The starting design is a 69-residue minibinder that sits against a helix and nearby strands and loops of its target, a RidA family protein.

Target sequence: MTSDFSSIIERFGVGKRGSLAVVHGGTGYFACTPQAPYDGSLTAAEQTRQLLAKAEGRLAEIGSAREGLIFCALILADMQDYAAVNEVWDEWVAGIAPPARACFEAKLASPDLKVEMIMIAATKAA

Starting binder sequence: NNDEYEDIVLDKEQQEEALELIDELHEEGLMSEEEAERFKAAARTGFMSSYTIKMLAERAVQLEERRRQ

The predicted pose of the binder on its target:
């Protein structure tokens, strides 16, 4: 029943255009950007550090952690930043089994954004 | 994006205040053990959504109202 989805999907921070995160069947889904307001003067590496720090908070809010990541789409405004962003990423996943990952280039929602990630994570059962 | 909520950086004092409030809310039955564990873990990261902060503030008001009665 479509009217009963609220009983099986937990939504965090429901806004007009989207939720901060959703959890269904022990799996959480969210997109994460660097800290707003976006600062185009930061390097892609600096923006990635902001993003991953925020992501840790979001993961905790939904009952997950860095080691609970299943999948990450790592999206760059410019593939020239690949090596620099990977340096930050590799440090962040050091000491855990990393998630499945894709990295690709796309035009992001703001010219000030250099990185965005889509994360899928296992959540602890409620 | 979500335009409704932002992510808040908590300094060390703010992290400690959040941890104390969460424990108090849990002790007083205004938060489940599962919720308290999640939100304490979030506070310890130093990042918490304004959605979660608003929810904590609303429950803190409920606690104060109970104590006045």
């Amino acid at each position: 029943m479509t009217s009963d989805f609220s009983s099986i999907i937990e939504r965090f921070g429901v806004g007009k255009r989207g939720s901060l995160a959703v959890v269904h069947g022990g799996t959480g889904y969210f997109a994460c950007t660097p800290q707003a307001p976006y600062d185009g003067s930061l390097t892609a590496a600096e923006q990635t550090r902001q993003l991953l720090a925020k992501a840790e908070g979001r993961l905790a809010e939904i009952g997950s952690a860095r080691e609970g990541l299943i999948f990450c789409a790592l999206i760059l405004a410019d593939m020239q930043d690949y090596a620099a962003v990977n340096e930050v990423w590799d440090e962040w996943v050091a000491g855990i089994a990393p998630p499945a990952r894709a990295c690709f280039e796309a035009k992001l929602a703001s010219p000030d954004l250099k990185v965005e990630m889509i994360m899928i994570a296992a959540t602890k059962a409620a | 994006n979500n335009d409704e909520y932002e992510d808040i950086v908590l300094d060390k004092e703010q992290q400690e205040e959040a941890l104390e409030l969460i424990d108090e809310l849990h002790e007083e039955g205004l938060m489940s053990e599962e919720e308290a564990e999640r939100f304490k873990a979030a506070a310890r990261t130093g990042f918490m959504s304004s959605y979660t902060i608003k929810m904590l503030a609303e429950r803190a008001v409920q606690l104060e109202e109970r104590r006045r009665q």

The binder's N-terminal loop lies along the target stretch from Gly13 to Leu20, and binder Asp7 forms salt bridges with target Lys54 and Arg58. Binder Arg38, Ala42, Thr45 and Phe47 line the target helix from Ala53 to Ile62, while binder Ser49 and Thr52 hydrogen-bond to that helix's Glu61. All structures and binding changes here come from computation on predicted complexes, and none is measured. Each candidate carries substitutions in the parent sequence, meaning the best binder so far.

What does A42K+M48F+Y51E do to binding?

Prediction: It is expected to reduce affinity sharply, and no reliable complex emerges. In the parent sequence, Ala42 rests against target Ala60 and Glu61, Met48 grazes that glutamate, and Tyr51 covers target Phe12 and Gly13. Lysine may crowd the helix, and glutamate may be a poor replacement for an aromatic ring, but their effects cannot be separated.

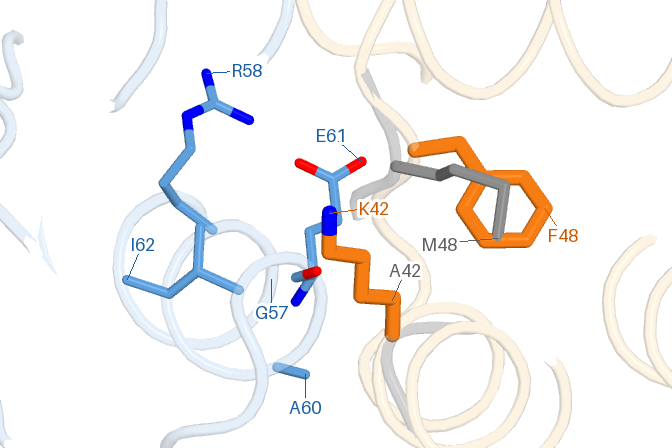
A42K and M48F are laid onto the earlier pose near target Ala60 and Glu61, with old side chains gray, new ones orange and target residues blue. In every panel, a dashed line is a polar contact in that particular model; some don't hold up in repeat predictions, and the text doesn't count them.

How does D3Y+R38L fare?

Prediction: The pair is predicted to impair binding severely, leaving the binder's placement uncertain. Binder Asp3 ordinarily pairs with target Arg17, while binder Arg38 lies against target Phe12, Ile62 and Gly63 and hydrogen-bonds to the target's Glu61 backbone. Tyrosine cannot supply the salt bridge, nor leucine the side-chain hydrogen bond.

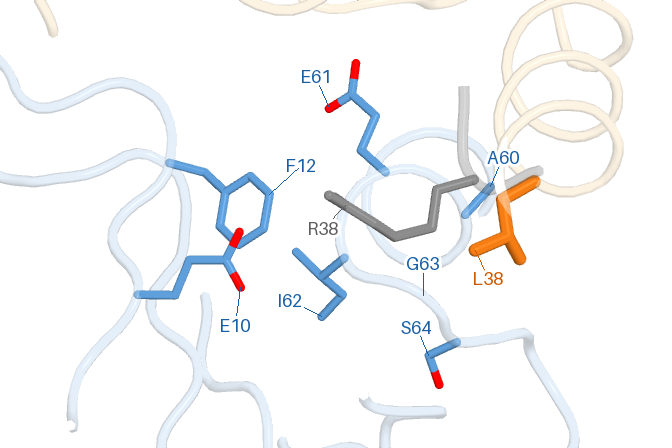
R38L is shown beside target Phe12, Glu61 and Ile62.

What follows from D11T alone?

Prediction: Affinity is expected to stay about the same, so the substitution is not kept. Neither side chain at this loop position makes lasting contact with the target. Binder Arg38 gains a salt bridge to target Glu10, with no evident benefit.

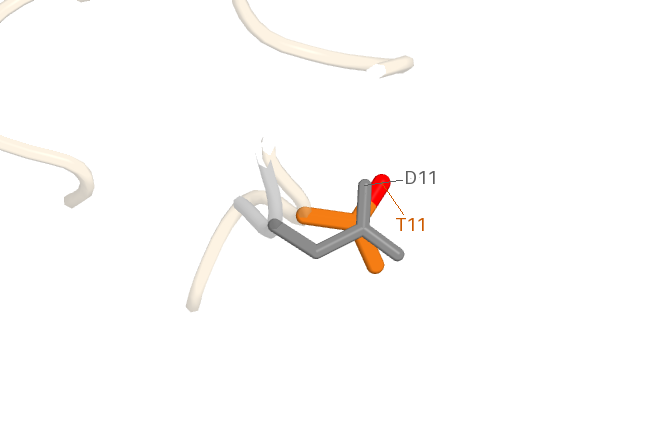
D11T is shown with no target residue close enough to draw.

What happens with D7V+R38K+A42G?

Prediction: This candidate is predicted to diminish binding greatly, and it has no dependable pose. Valine lacks the charge that binder Asp7 offers target Lys54 and Arg58. Lysine keeps the charge of binder Arg38 but has fewer hydrogen-bond donors, and glycine removes the methyl group facing target Ala60, possibly loosening the binder's helix too.

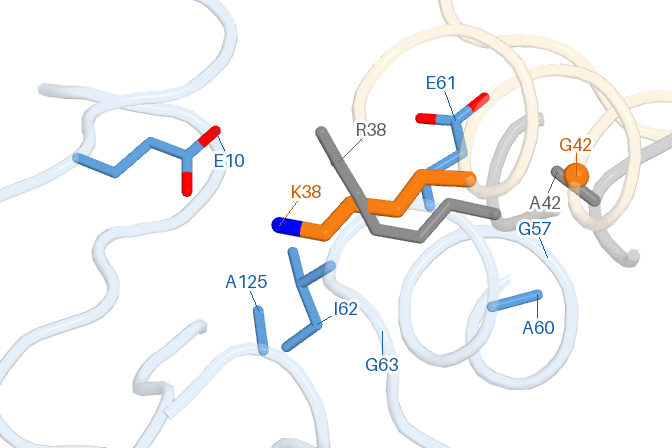
R38K and A42G appear near target Ala60, Glu61 and Ile62.

How does Y5L+F39H compare with the parent sequence?

Prediction: It is expected to reduce affinity substantially, with no convincing bound arrangement. Binder Tyr5 normally lies against target Gly13 and Leu20, a surface that may suit a flat ring better than branched leucine. Binder Phe39 only brushes target Glu61, so any harm from histidine might come through the binder's own fold.

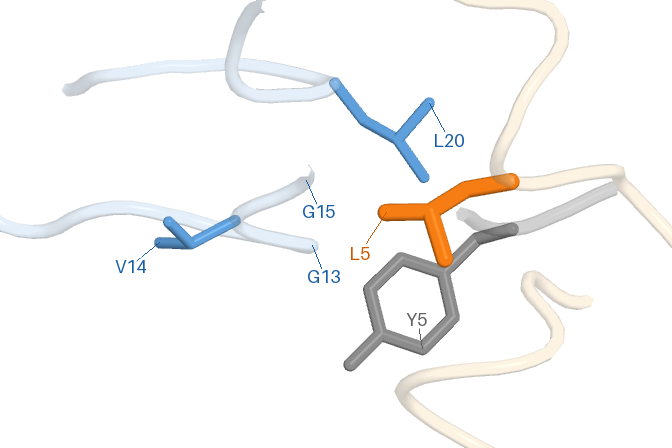
Y5L is shown next to target Gly13 and Leu20.

What is the effect of N2W+T52N?

Prediction: Together they are predicted to impair binding badly, and the complex cannot be modelled with confidence. Binder Asn2 hydrogen-bonds to the backbone of target Gly13 and Gly18, an arrangement that bulky tryptophan is unlikely to reproduce. Replacing binder Thr52 may also disturb its bond to target Glu61.

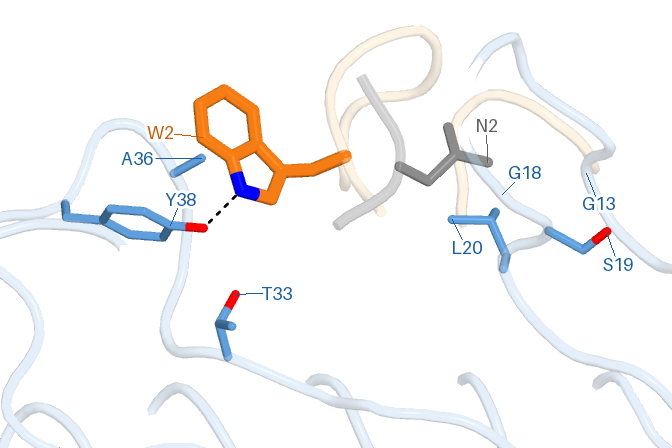
N2W appears among target Gly13, Gly18 and Leu20.

Where does R38Q+A42R+S49P lead?

Prediction: These substitutions are predicted to diminish binding steeply, with no trustworthy pose. All three positions touch target Glu61 in the parent sequence, binder Ser49 through both backbone and side-chain hydrogen bonds. Proline has neither an amide hydrogen nor a hydroxyl, glutamine shortens the reach of position 38, and arginine may be too large for position 42.

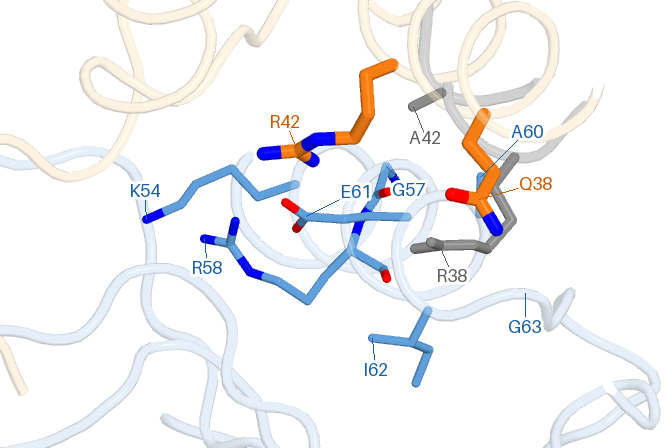
A42R and R38Q are shown by target Ala60, Glu61 and Ile62.

Does E34S change the picture?

Prediction: Binding is predicted to be essentially unchanged, and the parent sequence stays. Serine touches target Ala126, whereas the glutamate has no stable partner, and binder Arg38 gains a salt bridge with target Glu10. An added contact evidently need not bring a predicted gain.

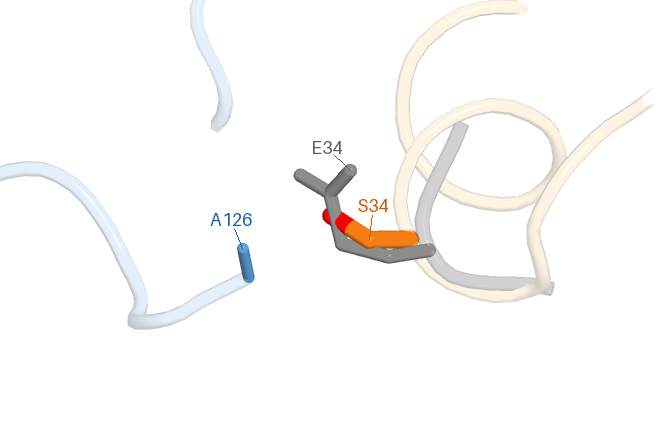
E34S is shown with target Ala126.

What does E4D+F47W do?

Prediction: The pair is expected to enhance affinity, and both substitutions enter the parent sequence. Binder Asp4 keeps the contact with target Gly15 and adds a hydrogen bond to the backbone of target Lys16. Binder Trp47 retains phenylalanine's contacts with target Ala53 and Lys54, and its larger ring also reaches target Gln35 and Gln50. Either the new bond or the broader packing could account for the gain.

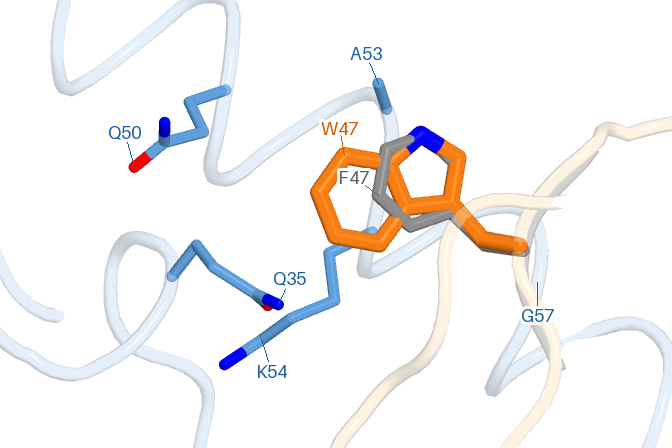
F47W appears against target Gln35, Gln50, Ala53 and Lys54.

How does M55I fare on this background?

Prediction: It is predicted to boost binding and is carried forward. Neither methionine nor isoleucine steadily touches the target from this spot in the binder's third helix, so the contacts do not explain the result.

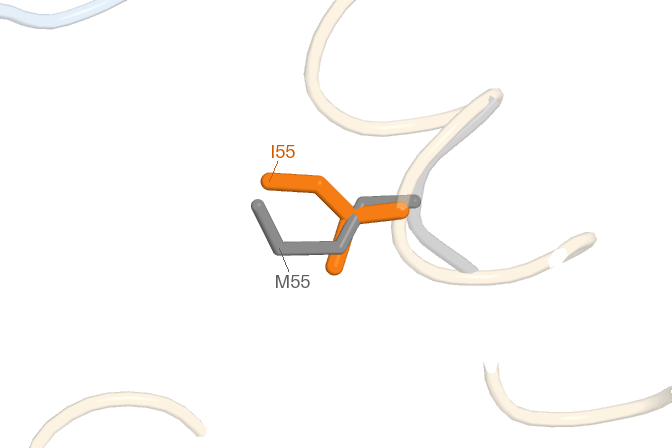
M55I is shown without any nearby target residue.

What comes of D7Y+M48Y+Y51Q?

Prediction: This candidate is expected to reduce affinity greatly. Binder Tyr7 hydrogen-bonds to target Arg58 and Glu61 but gives up both of aspartate's salt bridges. Binder Gln51 adds a bond to the backbone of target Gly13, and position 48 remains marginal. Meanwhile, binder Asp3 and Asp4 lose their hold on target Gly15, Lys16 and Arg17. The new hydrogen bonds apparently cannot make up for the lost charge pairing and loop contacts.

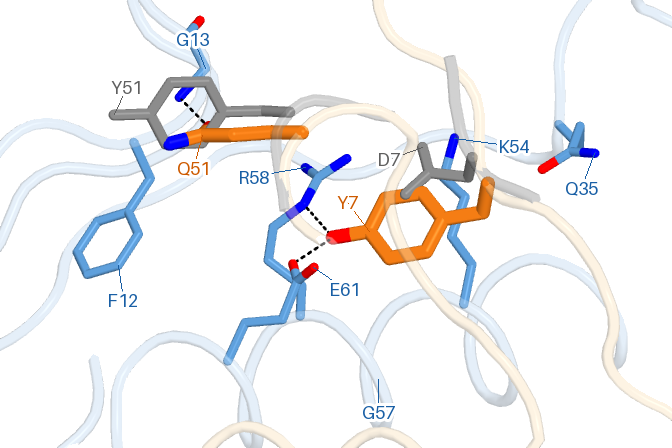
D7Y and Y51Q are shown with target Phe12, Gly13, Lys54, Arg58 and Glu61.

How does A42Y+W47N affect binding?

Prediction: It is predicted to impair binding severely. Binder Tyr42 hydrogen-bonds to target Arg58 but loses alanine's contact with target Ala60, and binder Asn47 trades broad ring packing for a bond to the backbone of target Ala53. Binder Arg38 also leaves target Ile62, and binder Ser49 loses its backbone bond to target Glu61, suggesting a disturbed fit along the helix.

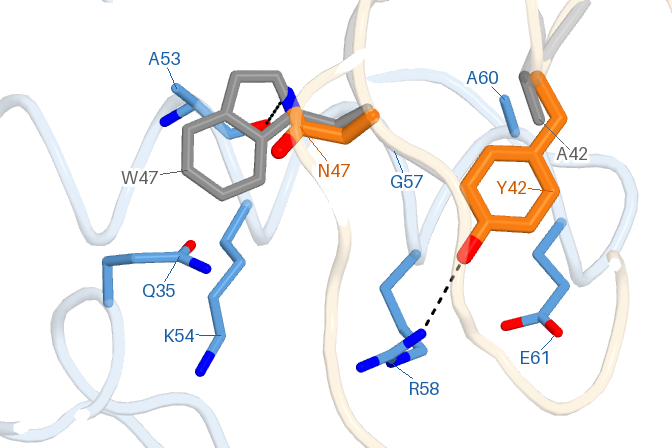
A42Y and W47N appear alongside target Ala53, Arg58 and Glu61.

What happens with A41E+A42G+T45E?

Prediction: The combination is predicted to diminish binding sharply, and no clear docking position is found. In the parent sequence, Ala41 and Ala42 sit by target Ala60, and Thr45 meets target Glu56 and Gly57. New carboxylates could be repelled by target Glu56 and Glu61, while glycine removes packing surface.

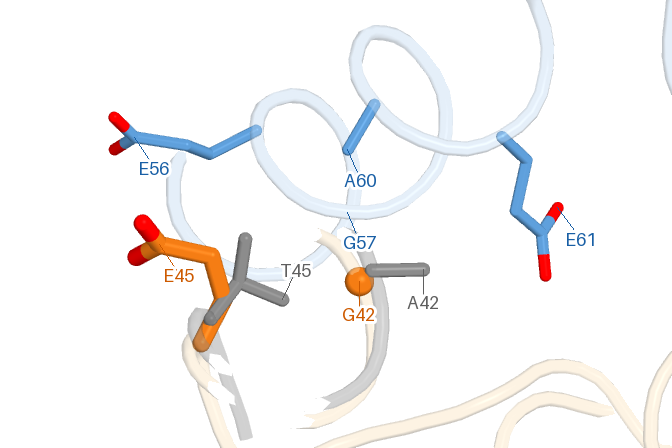
T45E and A42G are shown near target Glu56, Gly57, Ala60 and Glu61.

What about D7P+R38M+A42T?

Prediction: This set is expected to reduce affinity heavily, without a credible pose. Proline removes the charge of binder Asp7 and may disrupt its backbone bond to target Gln35. Methionine cannot donate arginine's hydrogen bond to the backbone of target Glu61, and branched threonine may fit poorly where alanine sits.

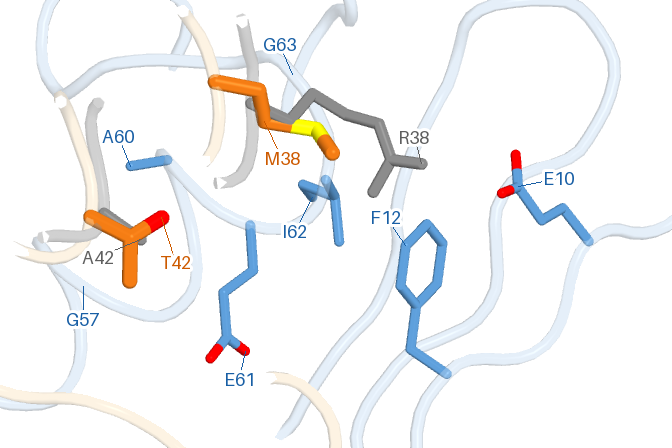
R38M and A42T appear beside target Ala60, Glu61 and Ile62.

How does D4N+R38T+W47Q turn out?

Prediction: It is predicted to impair binding by a wide margin. Binder Asn4 preserves aspartate's contacts, although neighbouring Asp3 loses its salt bridge to target Arg17. Binder Thr38 still touches target Glu61 but loses the hydrogen bond and the reach to target Ile62 and Gly63, and binder Gln47 misses target Gln35. Thinner contact at several sites is a plausible cause.

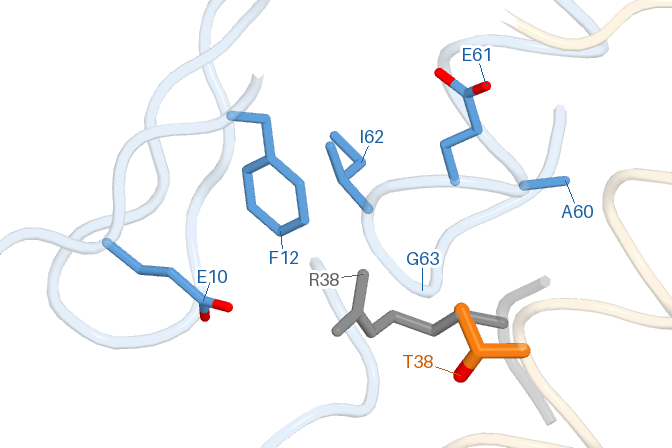
R38T is shown with target Glu61, Ile62 and Gly63.

What is the effect of E13K+L25I+E33R?

Prediction: Affinity is expected to hold roughly level, and the candidate is set aside. These helical positions have no persistent target contact before or after, which may be why even two charge reversals are tolerated.

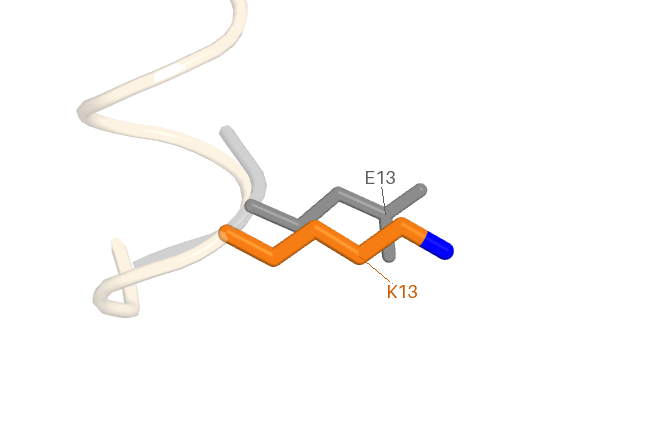
E13K is shown with no target residue in drawing range.

How does E6P+E34N+M48L compare with the parent sequence?

Prediction: It is predicted to improve binding, and all three substitutions are kept. Position 6 still has no steady contact, position 34 shifts from target Ala125 to Ala126, and binder Leu48 skims target Glu61 as methionine does. Elsewhere, binder Phe39 meets target Phe12, and binder Trp47 regains a contact with target Gln50 that is missing in the parent sequence, while binder Asp7 loses its salt bridge to target Lys54. Proline may stiffen the loop and subtly reseat the binder, but no single substitution can be credited.

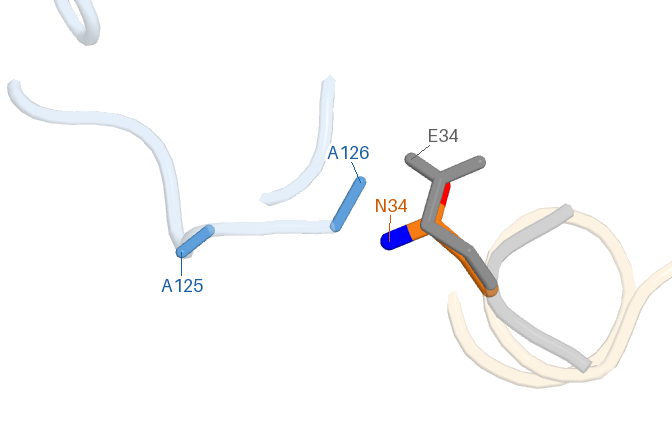
E34N appears next to target Ala125 and Ala126.

The best design overall carries E4D+E6P+E34N+F47W+M48L+M55I, which together are expected to enhance affinity greatly over the start, with a confidently modelled interface.

Final binder sequence: NNDDYPDIVLDKEQQEEALELIDELHEEGLMSENEAERFKAAARTGWLSSYTIKILAERAVQLEERRRQ

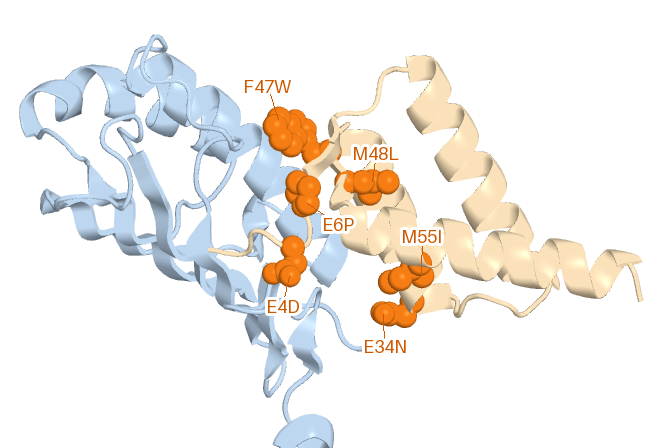
The whole final complex is shown with the target pale blue, the binder pale orange and side chains that differ from the start as orange spheres.

For this target, the predictions favor a binder that surrounds target Glu61 with hydrogen bonds from Arg38, Ser49 and Thr52, and sets compact Ala42 and Thr45 against the same helix. They favor an aspartate at binder position 7, facing target Lys54 and Arg58, and a broad aromatic ring at 47, over target Ala53 and Lys54. The target stretch from Phe12 to Leu20 suits short polar side chains at binder positions 2 and 4, which bond to its backbone, and aromatic rings at 5, 39 and 51. Binder Ile55 is also favored, for reasons the interface does not reveal.

The predictions disfavor candidates that replace binder Asp7, Arg38 or Ala42, exchange the ring at 47 for an amide, or bring acids close to target Glu56 and Glu61. Because these substitutions all come in combinations, the warnings are firmer as a pattern than for any one position.